# Substitutions in a minibinder against an AgmX/PglI C-terminal domain-containing protein

The surface this binder covers has three parts: an extended loop rich in proline and arginine, a strand mixing charged and aliphatic residues, and a helical patch lined with alanine, leucine and proline. It belongs to an AgmX/PglI C-terminal domain-containing protein from Myxococcia. All structures and binding outcomes here are computed, with no measured affinities behind them.

Target sequence: MTRPGPLSALLALLVAASPLAAQGRSRRHRPPPRVATPRPVDLRLLRTERASAASAALALPTMLPAVHRCIEQARAVDPASLATIRHVDVVVSLTLGGRATAVTFDPPLLARGLSACLGDALLTWRQSGVIHPRASVYLALELRPR

Starting binder, 67 residues: MTEEELREAARQEYIKIIIINQTDDGEYYIYNEETDKTKYFKNVEDLKKYVEKEFEKFYKDYKAEHA

Modelled complex:
């Protein structure tokens, strides 16, 4: 097919302007929140291995109060310690029964007490849909600048 | 590929397009980067029900594209 259908033509236009168009589409129009301002930290679900992603998506919001509390505690102790943290890869290891056994951070969290606080919170992770050993949930902790 | 395997593949894609967080007054929200829509919930249980429902809509389209 020498000329692909309308989708391919759209792709060609997007490729020519794709860095701006992709950013523009995602950030060009964002309605204001109808409630309070989003907190300065996101805990994003990236993927899972040998564990249901749907079950992980349901477990993640139950972690949010404790995660936010850990961040606010670290900010209260030493706000400068958070200033350089933007993106941290987080891995939660799960048993066959869906319980967390380990939490790792990359890069390591050096702010006083933060790694322990977040680790303790995320070690309460529980989900269904783990029917294989060595299951993992991959998260990103992303702090927005003030 | 089994129906369950196809669903799991779709779930892995769906989680990449959503952001789930809390506001500073304790409500929950989900933002969908594909649709540019945000929905707010007073509790986590209503959020979970919405996520399940939104995924089923996502899966319907995903299955049509990958069948």
């Amino acid at each position: 097919m020498t000329r692909p259908g309308p989708l391919s033509a759209l792709l060609a236009l997007l490729v020519a302007a794709s860095p701006l168009a992709a950013q523009g589409r995602s950030r060009r129009h964002r309605p204001p929140p109808r409630v309070a301002t989003p907190r300065p930290v996101d805990l994003r679900l990236l993927r899972t291995e040998r564990a249901s992603a749907a079950s992980a998506a349901l477990a993640l919001p139950t972690m949010l109060p404790a995660v936010h509390r850990c961040i606010e505690q670290a900010r209260a102790v030493d706000p400068a310690s958070l200033a350089t943290i933007r993106h941290v890869d987080v891995v939660v290891s799960l048993t066959l029964g869906g319980r967390a056994t380990a939490v790792t951070f990359d890069p390591p969290l050096l702010a006083r007490g933060l790694s322990a606080c977040l680790g303790d919170a995320l070690l309460t992770w529980r989900q269904s849909g783990v029917i294989h050993p060595r299951a993992s949930v991959y998260l990103a902790l992303e702090l927005r600048p003030r | 590929m089994t129906e369950e395997e196809l669903r799991e593949a779709a779930r892995q894609e769906y989680i990449k397009i959503i952001i789930i967080n809390q506001t500073d007054d304790g409500e929950y929200y989900i933002y969908n980067e594909e649709t540019d829509k945000t929905k707010y919930f007073k509790n986590v249980e209503d959020l979970k029900k919405y996520v399940e429902k939104e995924f089923e809509k996502f899966y319907k389209d995903y299955k049509a594209e990958h069948a």

The binder's first strand runs along the target's loop and strand, its first helix lies where the target's strand leads toward the helical patch, and its second helix rests on that patch. Each step makes one substitution in the template, meaning the best binder so far.

## Step 1: Threonine 23 to aspartate

Changing threonine 23 to aspartate brings a large predicted loss. In the binder's first strand, Thr23 rests against target Ala36 and hydrogen-bonds through its backbone to target Arg39. The aspartate variant cannot be placed reliably on the target. A charge may be poorly tolerated here, even near an arginine.

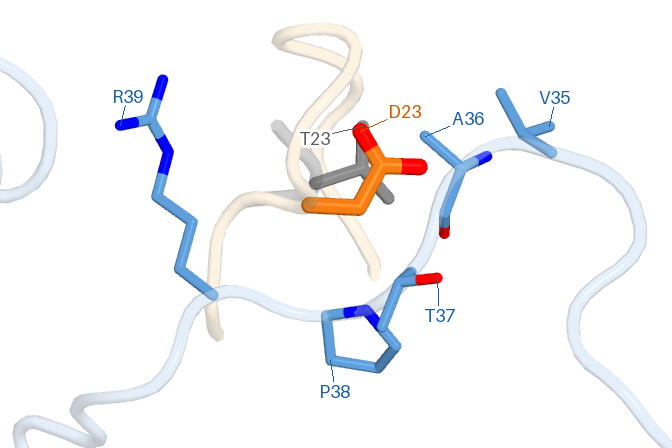
Threonine 23 (gray) to aspartate (orange), with the variant overlaid on the template's pose and target Ala36, Thr37 and Arg39 among the residues in blue. Only one of the repeated predictions is pictured each time, with dashes for its possible hydrogen bonds; the text counts only contacts that most of the models share.

## Step 2: Aspartate 24 to glutamate

With aspartate 24 to glutamate, the modelled interaction gets stronger. This binder loop residue keeps its main-chain hydrogen bond with target Thr37, while binder Gln22 gains one with target Arg39 and meets target Leu64. The extra methylene may let the neighbouring strand settle better without altering the charge. Glu24 enters the template.

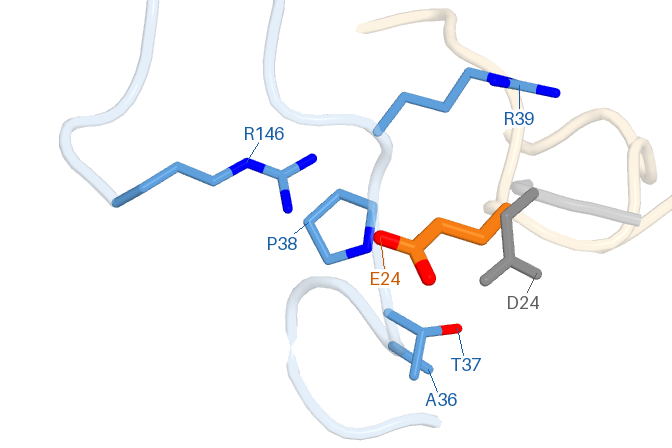
Aspartate 24 to glutamate, beside target Thr37, Pro38 and Arg39.

## Step 3: Threonine 38 to alanine

Threonine 38 to alanine is computed to be favorable. Either residue, in the binder's third strand, only grazes the target loop around Arg34 and Val35. The new contacts lie elsewhere: binder Gln12 against target Ala53, and binder Phe55 against target Ala54 and Ala57. The benefit therefore looks indirect. Ala38 is carried forward.

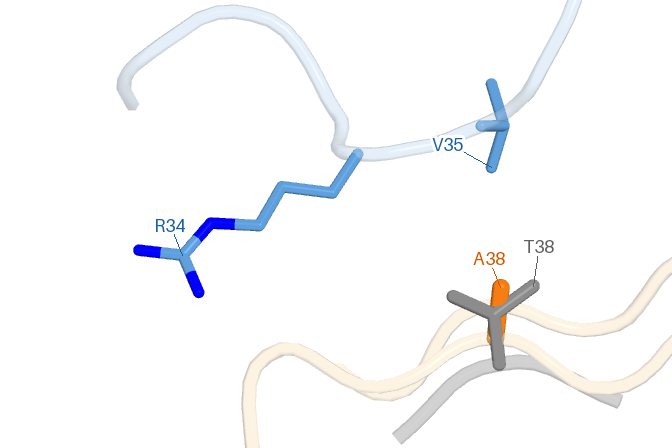
Threonine 38 to alanine near target Arg34 and Val35, with the earlier binder overlaid on the new pose.

## Step 4: Tyrosine 29 to arginine

Tyrosine 29 to arginine makes the binder much less likely to bind, by the model. The second-strand tyrosine lies against target Val35, whereas arginine finds no lasting partner. The binder shifts, and despite some new contacts, its Asn21 loses hydrogen bonds to target Val41 and His68. A flexible cation is probably a poor replacement for a ring beside this arginine-rich loop.

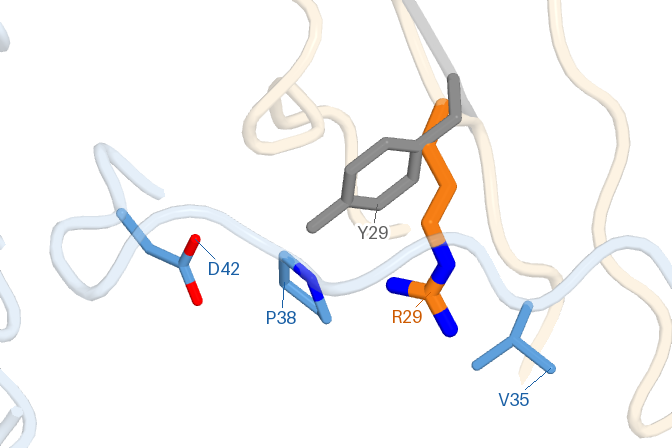
Tyrosine 29 to arginine, with target Val35, Pro38 and Asp42.

## Step 5: Glutamine 22 to methionine

After glutamine 22 to methionine, predicted affinity is lower. Methionine preserves this first-strand position's packing against target Leu64, Pro65 and His68, and its backbone bonds to that of target Arg39. However, binder Tyr28, Tyr40 and Phe55 lose contact with target Leu64, Val35 and Ala54, respectively. The cost seems to be spread over the surrounding interface.

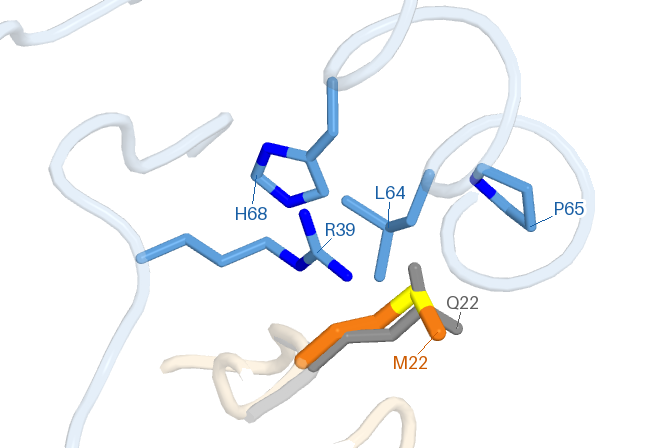
Glutamine 22 to methionine, among target Arg39, Leu64, Pro65 and His68.

## Step 6: Tyrosine 28 to phenylalanine

Tyrosine 28 to phenylalanine is computed to be strongly unfavorable. Without its hydroxyl, this second-strand ring still touches target Pro61 but leaves target Leu64, and binder Phe55 comes away from both its alanine partners. The hydroxyl may help orient the ring, although no hydrogen bond to the target accounts for so large an effect.

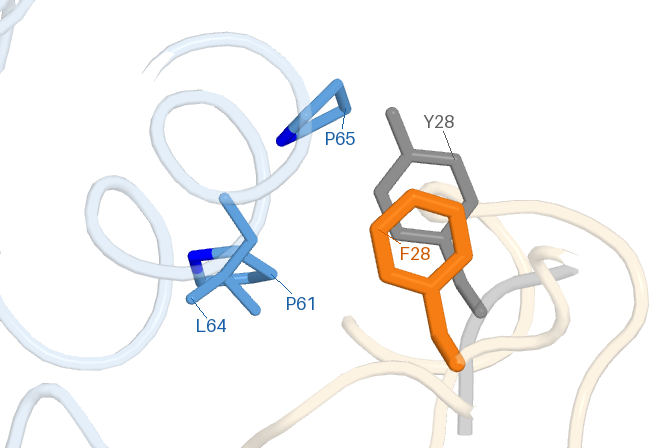
Tyrosine 28 to phenylalanine, by target Pro61, Leu64 and Pro65.

## Step 7: Glutamine 12 to aspartate

For glutamine 12 to aspartate, the predicted loss is large. From the binder's first helix, Gln12 hydrogen-bonds to both the backbone and side chain of target Thr48 and leans on target Ala53. Aspartate yields no dependable bound arrangement. Being shorter and lacking an amide donor, it presumably cannot reproduce those bonds.

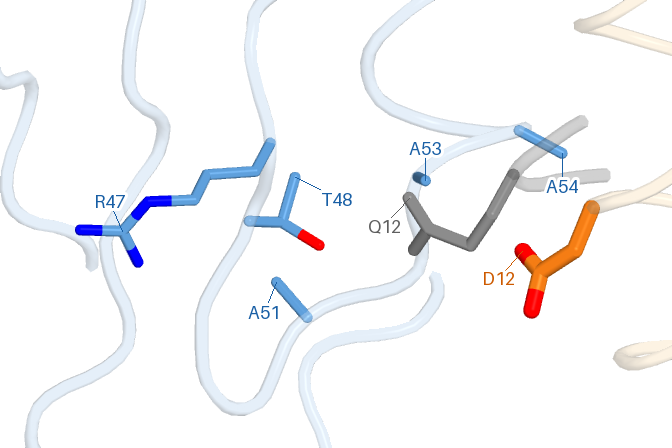
Glutamine 12 to aspartate, near target Arg47, Thr48 and Ala53.

## Step 8: Glutamine 12 to histidine

On changing glutamine 12 to histidine, the modelled interaction gets much weaker. Histidine contacts target Arg47 and Ala53 and still bonds to the side chain of target Thr48, but the backbone bond disappears. The binder moves, separating its Ile15 from target Arg47. One of glutamine's two bonds is apparently not enough.

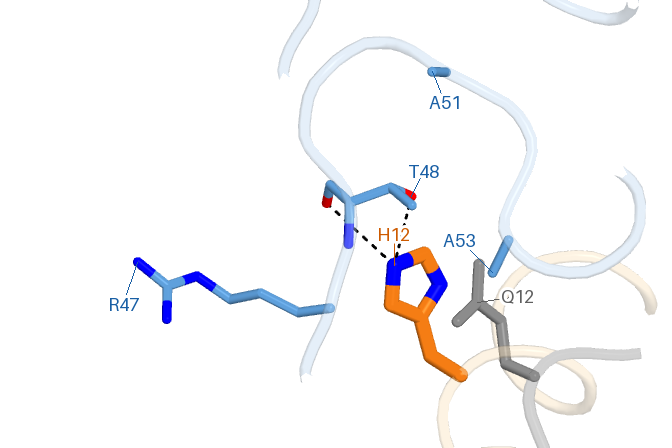
Glutamine 12 to histidine, with target Arg47, Thr48 and Ala53.

## Step 9: Threonine 23 to isoleucine

Threonine 23 to isoleucine leaves predicted affinity far lower. The backbone bond to target Arg39 goes, and isoleucine merely brushes the target loop. As the binder shifts, its Glu24 loses the main-chain bond with target Thr37. Taken with the aspartate result, this suggests that the site suits a small, neutral, polar residue.

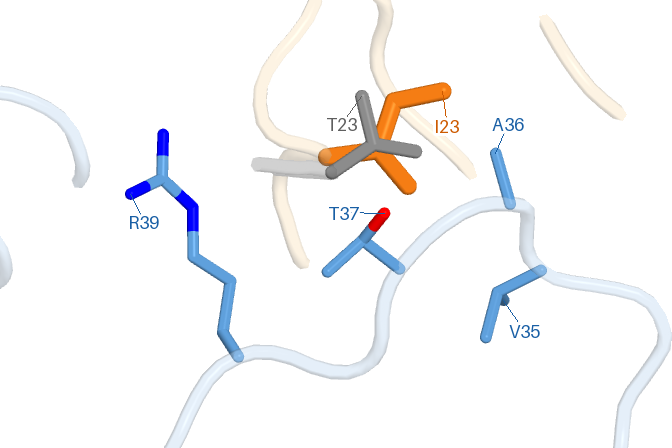
Threonine 23 to isoleucine, alongside target Ala36, Thr37 and Arg39.

## Step 10: Methionine 1 to lysine

Methionine 1 to lysine gives a predicted loss. Neither residue at the binder's N-terminus holds a persistent contact with the target. Some distant interactions disappear, including a salt bridge from binder Glu33 to target Arg30, but the local contacts do not explain the result.

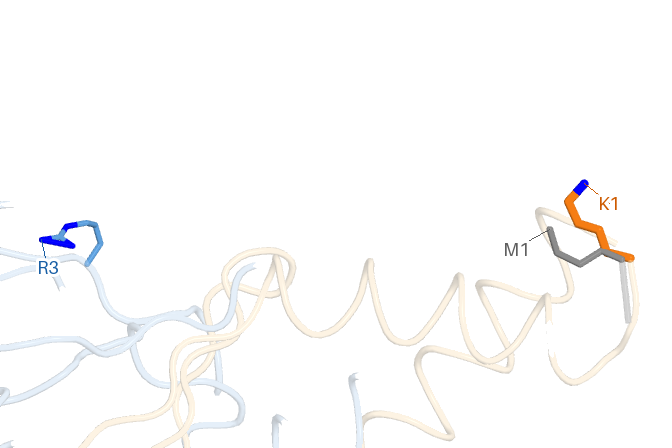
Methionine 1 to lysine, shown with target Arg3.

## Step 11: Glutamate 8 to tyrosine

With glutamate 8 to tyrosine, the design is less likely to bind, by the model. Glu8, in the binder's first helix, touches target Ser52 and hydrogen-bonds to the backbone of target Ala53. Tyrosine instead reaches target Ile131 and the backbone of target Arg50, and the binder repositions. A carboxylate may better suit the start of the target helix, where backbone NH groups are typically exposed.

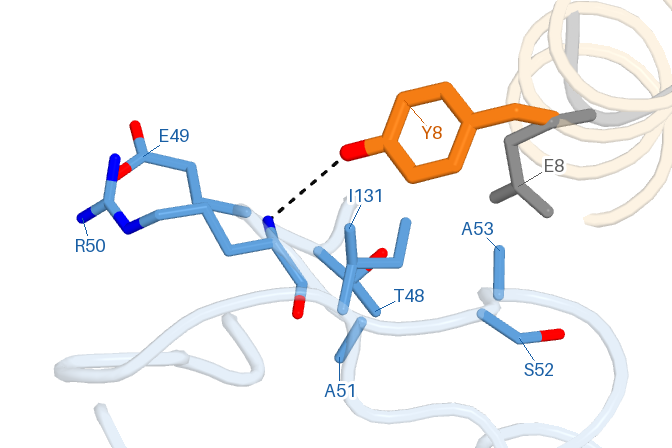
Glutamate 8 to tyrosine, with target Arg50, Ser52, Ala53 and Ile131.

## Step 12: Glutamate 34 to glutamine

Glutamate 34 to glutamine is computed to be unfavorable. This binder loop position has no stable target partner in either form, yet neighbouring Glu33 loses its salt bridge to target Arg30, and binder Thr23 its bond to target Arg39. Reduced attraction to the arginine-rich target is possible, though no direct contact establishes it.

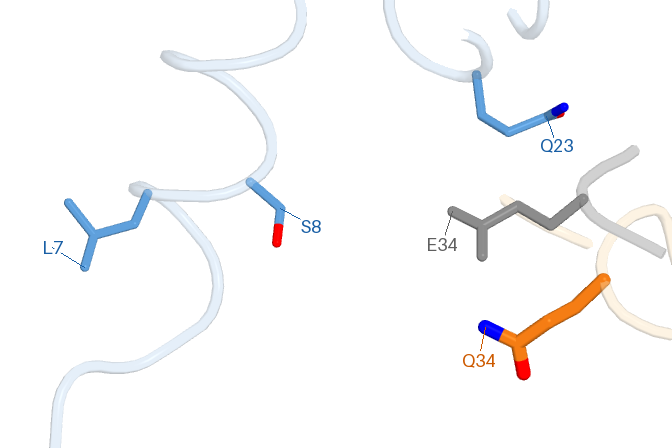
Glutamate 34 to glutamine, shown with target Leu7, Ser8 and Gln23.

## Step 13: Asparagine 21 to valine

Asparagine 21 to valine produces a large predicted loss. Asn21, in the binder's first strand, hydrogen-bonds to target Asp42, His68 and the backbone of Val41, linking the target's strand and helical patch. With valine, no convincing complex emerges, probably because its hydrocarbon side chain cannot satisfy these polar partners.

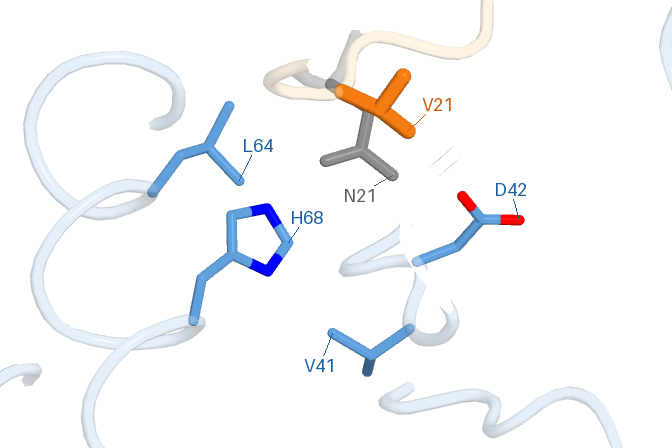
Asparagine 21 to valine, with the variant overlaid on the template's pose near target Val41, Asp42 and His68.

## Step 14: Glutamine 12 to phenylalanine

Changing glutamine 12 to phenylalanine makes the modelled interaction far weaker. The ring lies against target Leu46, Arg47 and Ala53, but both bonds to target Thr48 are gone. The binder is displaced, and its Ile15, Ile19 and Ile20 each lose a packing partner. All three replacements point to a need for glutamine's reach and paired hydrogen bonds.

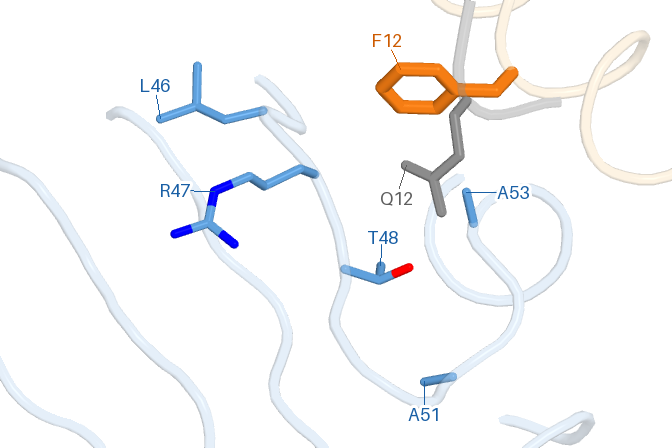
Glutamine 12 to phenylalanine, beside target Leu46, Arg47, Thr48 and Ala53.

## Step 15: Tyrosine 31 to tryptophan

Tyrosine 31 to tryptophan lowers predicted affinity. The second-strand tyrosine sits on target Pro33, whereas tryptophan contacts target Arg30, Pro31 and Pro32. The binder moves, losing its Glu33 salt bridge to target Arg30 and its Phe55 contacts with target Ala54 and Ala57. The larger ring seems to gain loop contacts at the expense of others.

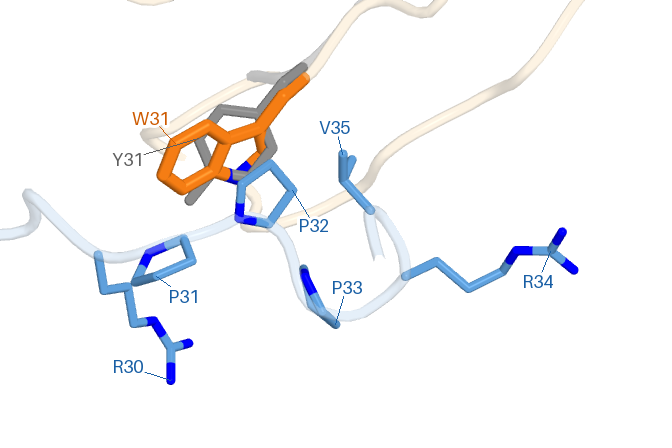
Tyrosine 31 to tryptophan, along the target stretch from Arg30 to Val35.

## Step 16: Isoleucine 20 to phenylalanine

Isoleucine 20 to phenylalanine brings a predicted gain. This first-strand position keeps its packing against target Leu60 and Pro61 and adds a main-chain hydrogen bond with target Leu43. Binder Asn21 and Gln22 gain bonds to target Arg39, although binder Thr23 loses its own and binder Tyr28 leaves target Pro61. The ring may fill the nonpolar patch in a way that seats the strand better. Phe20 joins the template.

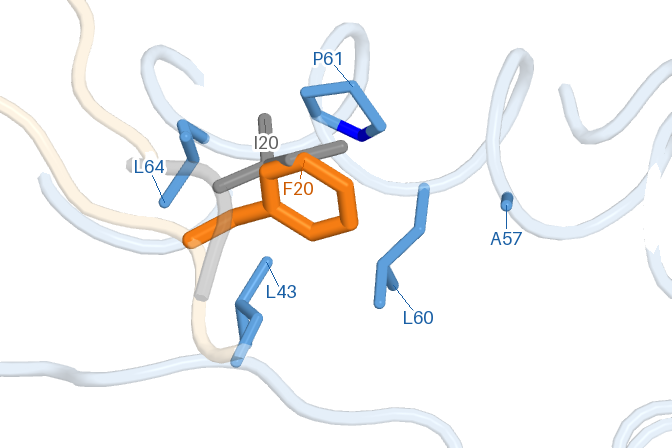
Isoleucine 20 to phenylalanine, with target Leu43, Leu60 and Pro61.

## The resulting binder and what the predictions favor

The best design combines aspartate 24 to glutamate, threonine 38 to alanine and isoleucine 20 to phenylalanine. Its interface is modelled with confidence, and its predicted affinity is far higher than that of the starting binder.

Final sequence: MTEEELREAARQEYIKIIIFNQTEDGEYYIYNEETDKAKYFKNVEDLKKYVEKEFEKFYKDYKAEHA

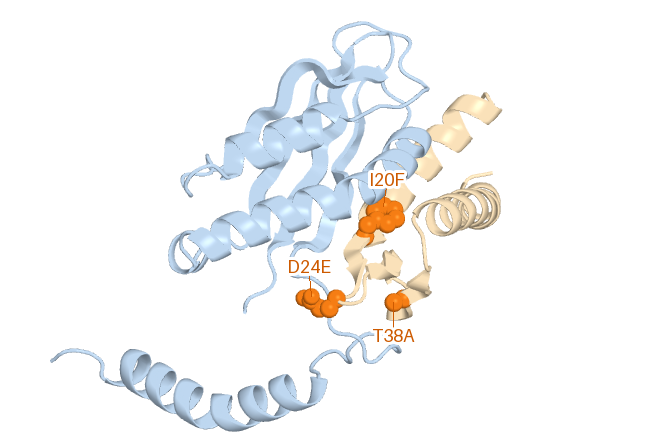
The final complex, with the target pale blue, the binder pale orange, and binder Phe20, Glu24 and Ala38 side chains as orange spheres.

The predictions favor a binder strand that hydrogen-bonds along the target backbone between Thr37 and Leu43. Among the residues tried in that binder segment, they prefer an aromatic ring at 20, amides at 21 and 22, threonine at 23 and glutamate at 24. In the first helix they favor Gln12, doubly bonded to target Thr48, and Glu8 facing target Ala53. Tyrosines are preferred at binder positions 28, 29 and 31, and the smaller alanine at 38. Binder Val44, Leu47, Val51 and Phe55 give the helical patch a nonpolar cover, though none is varied here.

By the model, the changes to avoid are trading hydrogen-bonding amides for hydrophobic side chains, placing charge at binder positions 12, 23 or 29, and adding bulk at 8 or 31. Even positions without a direct target partner, such as 1 and 34, can carry a predicted cost when changed.